Researcher: The target is a MazF family transcriptional regulator from candidate division MSBL1.

Target sequence: MPYTRGEVVWGPEPFKSVVRPRPWVVLSNEKHPFHGEEYLAATLTTTKRKEVIEIKEEHWIEGGAPKKSYVAPWVIITLKHGDIQEKIGKLKLDFLEKVVEDLKSYISRKND

Starting nanobody sequence: EVQLVESGGGLVQAGGSLRLSCVASGIIIRNRMMAWYRQPPGNERDWVATIFREYTDYADSVKGRFTVSRDNAKNTLYLQMNSLEPEDTATYYCWDNMKRIWGQGTLVTVSS

Co-folded model of the target and the binder:
Amino acid sequence: MPYTRGEVVWGPEPFKSVVRPRPWVVLSNEKHPFHGEEYLAATLTTTKRKEVIEIKEEHWIEGGAPKKSYVAPWVIITLKHGDIQEKIGKLKLDFLEKVVEDLKSYISRKND
Amino acid sequence: EVQLVESGGGLVQAGGSLRLSCVASGIIIRNRMMAWYRQPPGNERDWVATIFREYTDYADSVKGRFTVSRDNAKNTLYLQMNSLEPEDTATYYCWDNMKRIWGQGTLVTVSS
Repeated sequence: MPYTRGEVVWGPEPFKSVVRPRPWVVLSNEKHPFHGEEYLAATLTTTKRKEVIEIKEEHWIEGGAPKKSYVAPWVIITLKHGDIQEKIGKLKLDFLEKVVEDLKSYISRKND
Repeated sequence: EVQLVESGGGLVQAGGSLRLSCVASGIIIRNRMMAWYRQPPGNERDWVATIFREYTDYADSVKGRFTVSRDNAKNTLYLQMNSLEPEDTATYYCWDNMKRIWGQGTLVTVSS
């Protein structure tokens, strides 16, 4: 079954010589041209900085993360379904709206 | 009914070793994301170690001294604690990520 928006999955980090899985939150929906095979996803990190979005306990619908975690909305990749090892949780969709708003601010502006 | 039951705590001299066990029922722990936390007296609960599939991660304060592992046949998660220090005194808790369930805890007291 395809992963859905808000699901947090354990998957590879691209472009690293040493592959260590890390958590990613699925942002894309069924309109993605390769939905079910590929997903757009943002990284979760434990590194705090001003640009990240804190994930609080109330933001989790299912599962969670063992350490305090943040979303880095500018770190977006395509994940292949076959490279995802397992779902580890799901975040509320209203929380994801904040992630998407921040992502949009990096790639578009009102008068482009 | 999902239940996690920790055991193996006790009084140990500084420099000693102890192995904690967490027996799970109602879930099969194979490949699951699970963790150990500890709560020192009068303090907040701190993350200690995580295991997910073959991957492990540790808090800096315990790295090199503690090892998390599991025995799938016994459905049991372990925490091997070596070179114990008085600062390791705490109630240790087992945690399952997907079910968001804690055990009751087991007390470890390290005497100087």

Modeller: All structures and binding effects here are computed predictions, not experimental measurements.

Researcher: Numbering straight along each chain, the first candidate puts arginine in place of the nanobody's Asn31 in CDR1 and lysine in place of Arg100 in CDR3. How does it fare?

Modeller: It ranks higher than the start and becomes the working design. Asn31 only grazes the target's Glu86, whereas the longer, positive arginine forms a salt bridge with it. Lys100 keeps the old salt bridge to target Glu57 and still rests against Gly63, but loses the hydrogen bond to that glycine's backbone. The new charge pair may explain the gain, though neither replacement is tested alone.

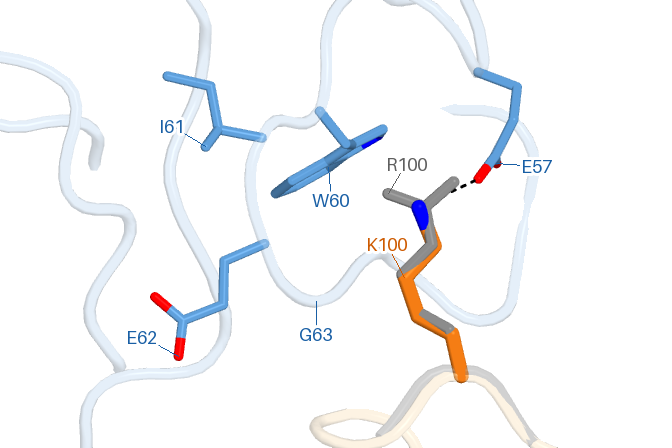
Lysine (orange) in place of the nanobody's Arg100 (gray), with target residues including Glu57 and Gly63 in blue. Dashes in these pictures mark polar contacts in a single prediction; the description keeps to bonds found in a majority of the models.

Researcher: What about asparagine in place of Arg53 and isoleucine in place of Tyr55, both in CDR2?

Modeller: That ranks far lower. Arg53 lies against the target's Gln85 and pairs with Glu86, while the short, neutral asparagine merely brushes Gln85. The nanobody's Arg31 also loses its salt bridge to Glu86. Isoleucine keeps the tyrosine's contact with target Pro21, so the lost charge pairing is the more visible possible cause.

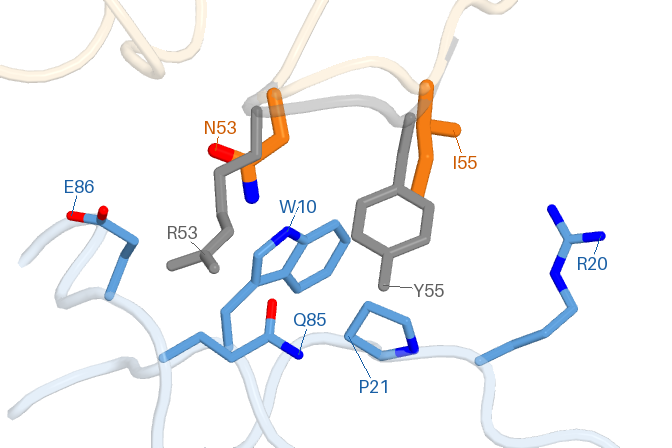
Asparagine in place of Arg53 and isoleucine in place of Tyr55, with target Pro21, Gln85 and Glu86.

Researcher: And tyrosine in place of both Phe52 in CDR2 and Met98 in CDR3?

Modeller: The candidate ranks much lower, with no reliable binding position predicted. In the working design, Phe52 sits against the target's Trp10, Glu86 and Ile88, and Met98 against Glu62 and Ile88. An added hydroxyl at one position or a rigid ring at the other could crowd this patch.

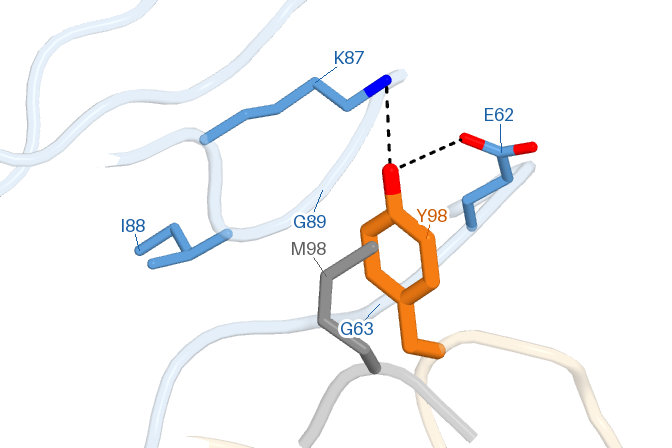
Tyrosine in place of Met98, with target Glu62 and Ile88.

Researcher: How does phenylalanine do in place of Trp95 in CDR3?

Modeller: It ranks far lower. Trp95 lies against the target's Ala65 and Pro66, and without it the nanobody cannot be placed with confidence. Phenylalanine is aromatic too, which suggests that this target loop needs the breadth of tryptophan's ring system.

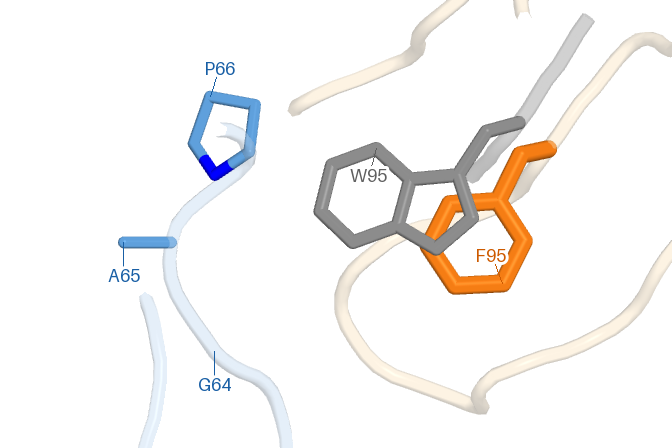
Phenylalanine in place of Trp95, with target Gly64, Ala65 and Pro66.

Researcher: Suppose CDR3 takes tyrosine in place of both Asn97 and Met98.

Modeller: Then it ranks much lower, and how it would dock is unclear. Asn97 hydrogen-bonds to the backbone of the target's Gly64 and Ile88, and both original side chains lean on Ile88. Adjacent bulky rings may not fit so near the target's main chain, but their effects cannot be separated.

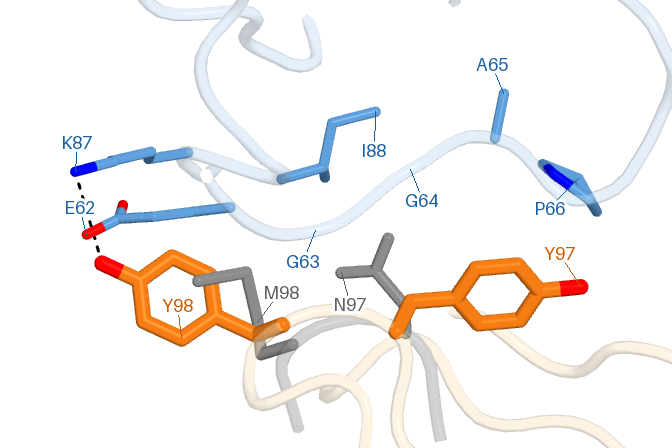
Tyrosines in place of Asn97 and Met98, with target Glu62, Gly64 and Ile88.

Researcher: What happens with tyrosine in place of Arg53 in CDR2?

Modeller: This ranks higher, and the working design takes on Tyr53. A hydrogen bond to the target's Glu86 succeeds the arginine's salt bridge and its contact with Gln85. In CDR3, Asn97 gains a backbone-to-backbone hydrogen bond with target Gly64, and Lys100 bonds to the backbone of Gly63. The benefit may therefore lie in how the whole nanobody settles.

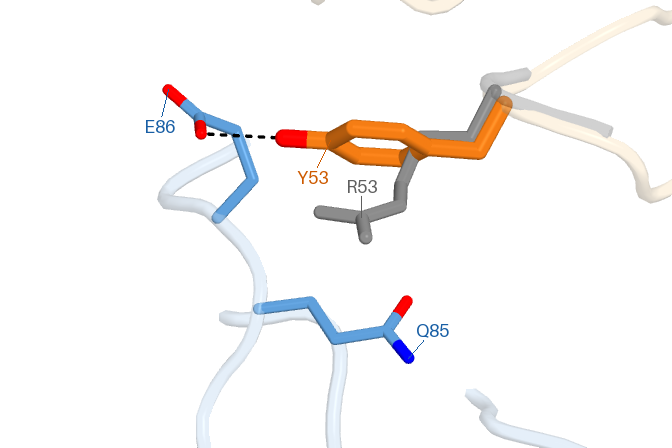
Tyrosine in place of Arg53, with target Gln85 and Glu86.

Researcher: Staying in CDR2, what of tryptophan in place of Tyr53 and leucine in place of Thr56?

Modeller: The pair ranks lower. Tryptophan still hydrogen-bonds to the target's Glu86, but the backbone hydrogen bond from position 56 to target Arg20 fades to a glancing contact. The nanobody also loses Arg31's salt bridge and the CDR3 hydrogen bonds it has just gained, suggesting a shift that spreads beyond CDR2.

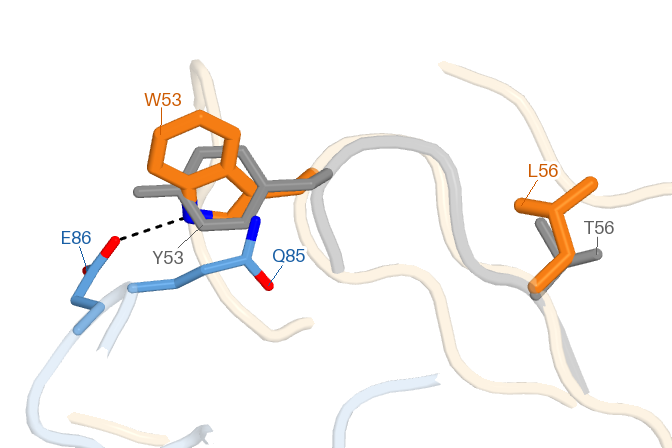
Tryptophan in place of Tyr53 and leucine in place of Thr56, with target Gln85 and Glu86.

Researcher: And arginine back in place of Tyr53, with leucine in place of Met98?

Modeller: That candidate ranks far lower and has no dependable docked structure. It alters both the tyrosine bonded to target Glu86 and the methionine lying against Glu62 and Ile88. Only Leu98 distinguishes it from the earlier working design with Arg53, which points to the leucine. Its branched shape may not fit where flexible methionine does.

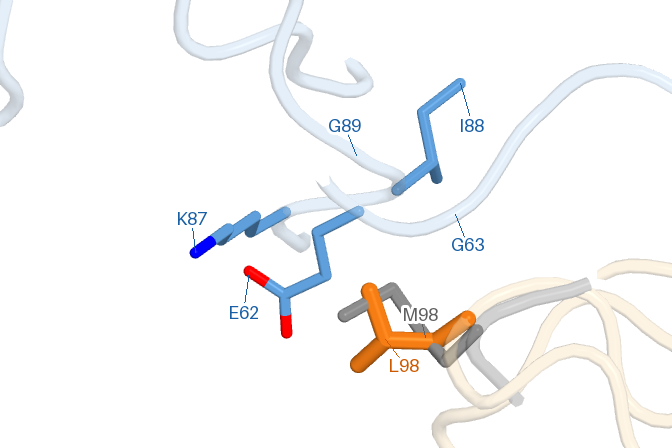
Leucine in place of Met98, with target Glu62 and Ile88.

Researcher: What does asparagine in place of Met98 do alone?

Modeller: It too ranks far lower, and its placement is uncertain. A short polar amide probably cannot reproduce methionine's reach and nonpolar contact with the target's Glu62 and Ile88.

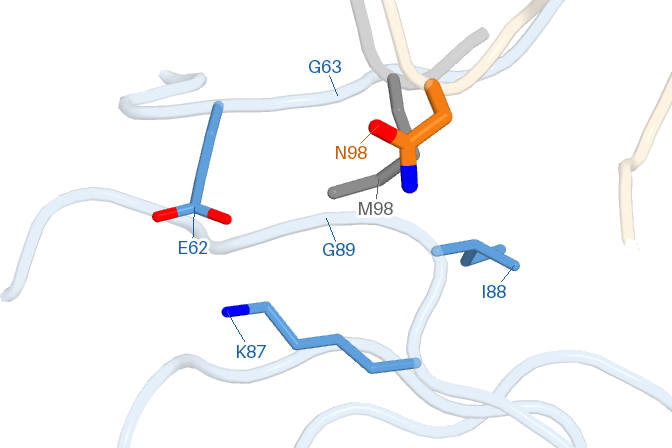
Asparagine in place of Met98, with target Glu62, Gly63 and Ile88.

Researcher: Take valine in place of Phe52 with aspartate in place of Met98.

Modeller: Together they rank much lower, with no trustworthy arrangement of the complex. Valine offers less surface than phenylalanine to the target's Trp10, Glu86 and Ile88. Aspartate would bring a negative charge to where methionine meets target Glu62 and the nonpolar Ile88. Either could contribute.

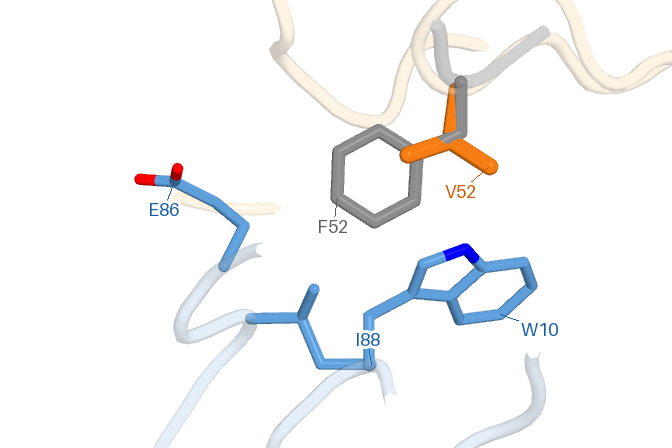
Valine in place of Phe52, overlaid on the working design's pose, with target Trp10, Glu86 and Ile88.

Researcher: How about threonine in place of Asn97?

Modeller: This replacement ranks far lower by itself, leaving the binding geometry unresolved. Asn97 hydrogen-bonds to the backbone of target Gly64 and Ile88, and its own backbone also bonds to Gly64. Threonine is polar too, but its shorter, branched side chain probably cannot span those partners as the amide does.

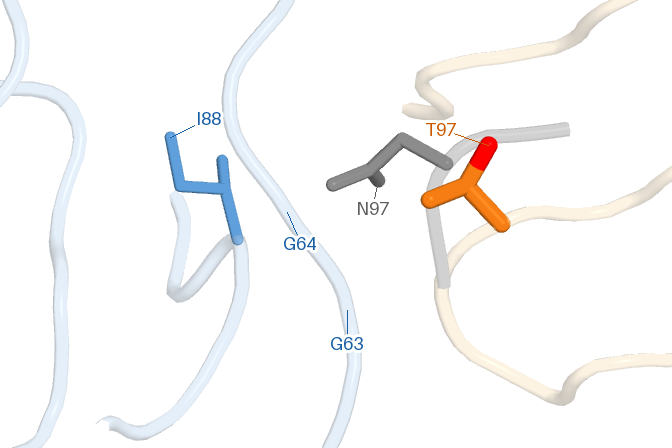
Threonine in place of Asn97, with target Gly63, Gly64 and Ile88.

Researcher: And threonine in place of Asn97 combined with valine in place of Lys100?

Modeller: Again the result ranks far lower than the working design and cannot be reliably positioned. Valine lacks the charged tip that lysine presents to the target's Glu57 and Gly63 backbone. Since Thr97 alone already causes a large drop, valine's share is unknown.

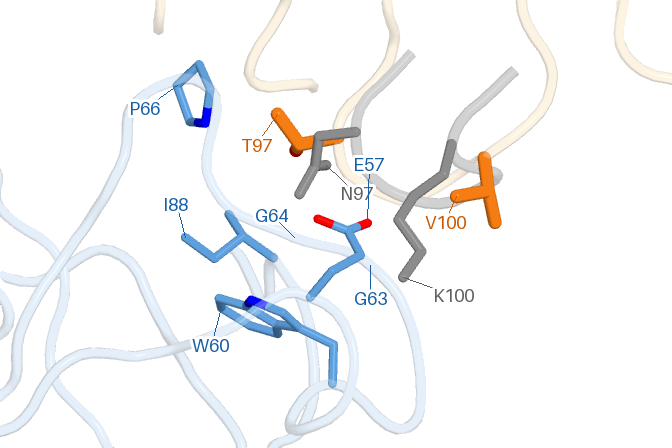
Threonine in place of Asn97 and valine in place of Lys100, with target Glu57, Gly63, Gly64 and Ile88.

Researcher: What if the only replacement is methionine in place of Lys100?

Modeller: It ranks lower. Methionine still rests on the target's Gly63, but the hydrogen bond there and the salt bridge to Glu57 disappear. The nanobody's Asn97 also loses its backbone-to-backbone bond with target Gly64. A long side chain seems to preserve the packing, while the polar contacts need the charged end.

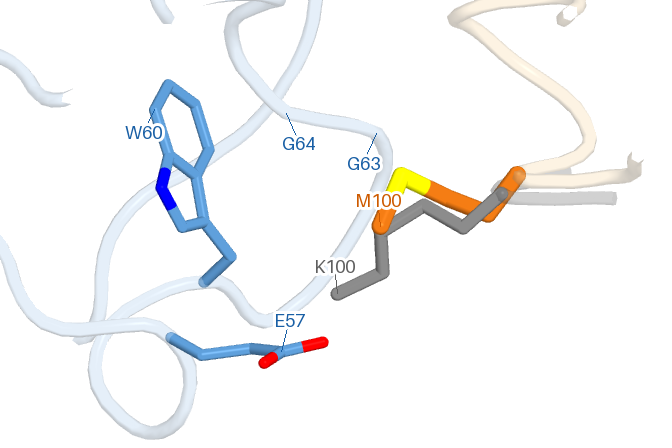
Methionine in place of Lys100, with target Glu57, Gly63 and Gly64.

Researcher: Consider tyrosine in place of Met33 in CDR1 and valine in place of Thr50 in CDR2.

Modeller: This candidate ranks much lower, and no convincing complex emerges. Met33 fits against the target's Trp10, Pro66 and Ile88, and Thr50 also touches Pro66. A rigid ring may be too bulky there, although losing threonine's hydroxyl could matter as well.

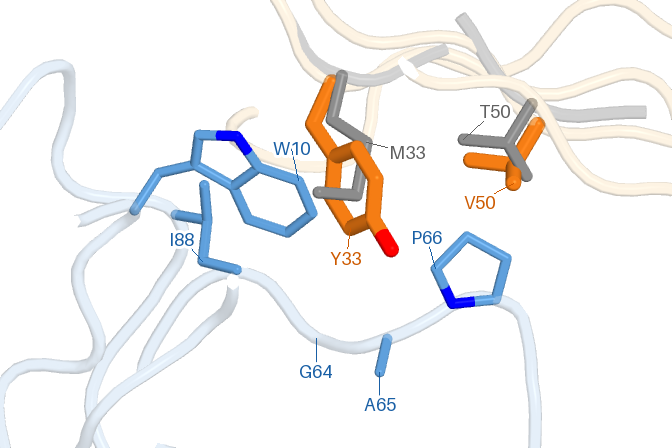
Tyrosine in place of Met33 and valine in place of Thr50, with target Trp10, Pro66 and Ile88.

Researcher: Within CDR1, what about asparagine back in place of Arg31 and glutamine in place of Met33?

Modeller: Those rank far lower, with the docking in doubt. Asparagine removes the charge that pairs with target Glu86. Glutamine is about as long as methionine but would put a polar amide among the target's Trp10, Pro66 and Ile88. Both are plausible costs.

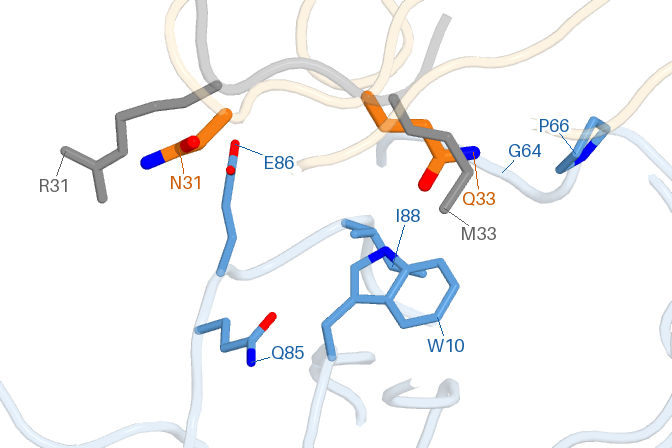
Asparagine in place of Arg31 and glutamine in place of Met33, with target Trp10, Pro66, Glu86 and Ile88.

Researcher: How does isoleucine in place of Phe52 fare with arginine in place of Tyr53?

Modeller: It ranks higher, so both enter the working design. Ile52 keeps contact with the target's Trp10 and Glu86 but not Ile88. Where tyrosine offers a hydrogen bond to Glu86, Arg53 forms a salt bridge, hydrogen-bonds to target Gln85 and lies against both. The nanobody's Tyr55 now reaches Trp10, though Asn97 loses its backbone-to-backbone bond with target Gly64. Only Ile52 separates this candidate from the earlier working design with Arg53, so the smaller side chain appears to help, perhaps by letting its neighbours settle closer.

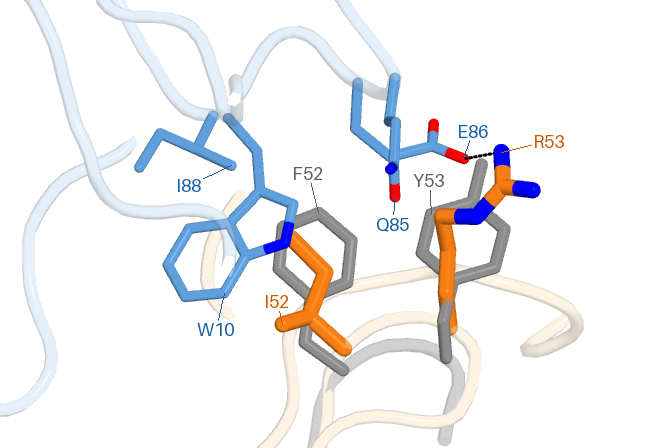
Isoleucine in place of Phe52 and arginine in place of Tyr53, with target Trp10, Gln85, Glu86 and Ile88.

Researcher: And lysine in place of Met33?

Modeller: That ranks far lower, without a credible binding position. Lysine is long and flexible like methionine, but burying its charge against the target's Trp10, Pro66 and Ile88 is likely to be costly.

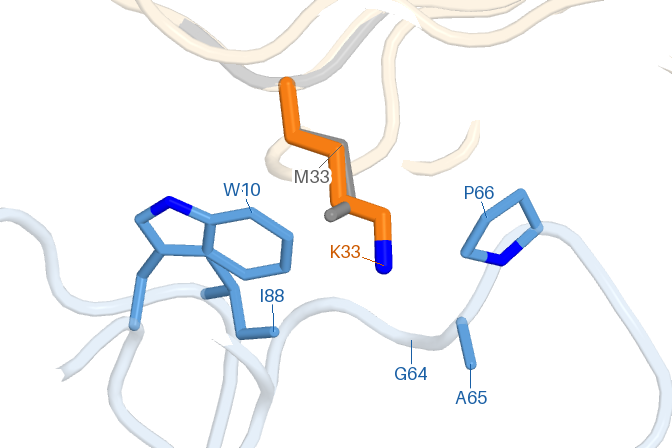
Lysine in place of Met33, overlaid on the working design's pose, with target Trp10, Pro66 and Ile88.

Researcher: What comes of valine in place of Thr56 in CDR2?

Modeller: It ranks about the same, and the working design keeps threonine. The backbone hydrogen bond to target Arg20 goes, and valine finds no lasting contact, while the nanobody's Asn97 gains packing against target Gly64. The lost bond may be minor, or offset by that gain.

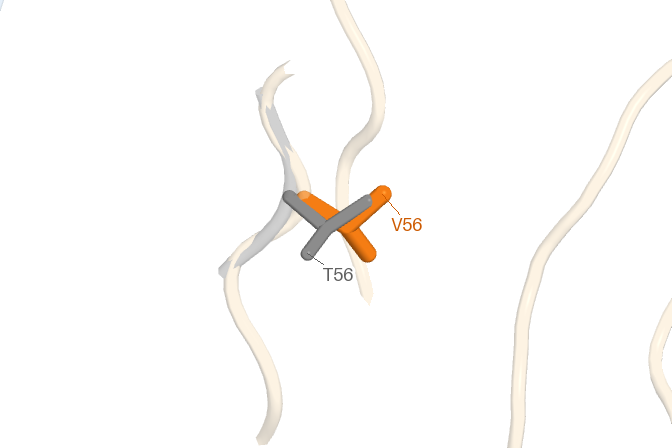
Valine in place of Thr56, with no target residue near enough to be drawn.

Researcher: What about lysine in place of Arg31 and leucine in place of Tyr55?

Modeller: The combination ranks much lower. Arg31 now lies against the target's Glu86, which lysine hardly reaches. Leucine keeps contact with target Pro21 but trades Trp10 for Gln85. Elsewhere, the nanobody's Trp47 comes off target Pro66, and Arg53 loses its hydrogen bond to Gln85 and its packing on Glu86. The interface seems to loosen broadly, and neither replacement can be singled out.

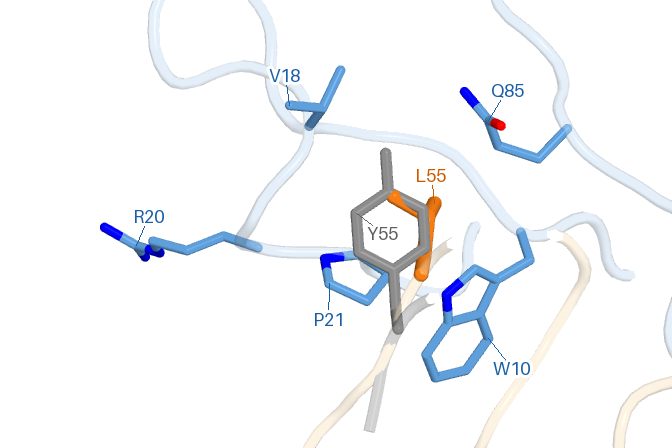
Leucine in place of Tyr55, with target Trp10, Pro21 and Gln85.

Researcher: Which design is best overall?

Modeller: The working design, with arginine in place of Asn31, isoleucine in place of Phe52 and lysine in place of Arg100. Position 53 is back to its original arginine. It ranks far higher than the start, and its interface is predicted with confidence.

Final nanobody sequence: EVQLVESGGGLVQAGGSLRLSCVASGIIIRRRMMAWYRQPPGNERDWVATIIREYTDYADSVKGRFTVSRDNAKNTLYLQMNSLEPEDTATYYCWDNMKKIWGQGTLVTVSS

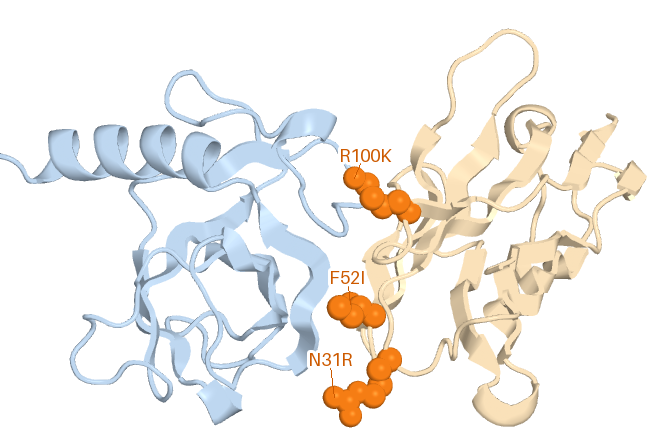
The whole final complex, with the target pale blue, the nanobody pale orange and side chains that differ from the start as orange spheres.

Researcher: What does this target want from a binder?

Modeller: The predictions favor a closely fitted, largely nonpolar centre over the target's Trp10, Pro66 and Ile88. On the nanobody, that means flexible methionines at 33 and 98 and a broad tryptophan at 95, with Tyr37, Trp47 and Thr50 also meeting Pro66. Beside them, position 97 favors asparagine, whose amide reaches the backbone of target Gly64 and Ile88.

Around that centre, they favor positive partners for the target's acids: Lys100 for Glu57, and Arg31 and Arg53 near Glu86. Tyrosine ranks higher than arginine at 53 alongside Phe52, but the best design pairs Arg53 with Ile52 and keeps Tyr55 against target Trp10 and Pro21. The nanobody's position 56 tolerates valine.

They argue against a buried charge at 33, a smaller ring at 95, threonine at 97, a branched or short polar side chain at 98, and removing the charge at 100. Tyrosine at 33, 97 or 98 also looks unfavorable, though that evidence comes only from paired replacements.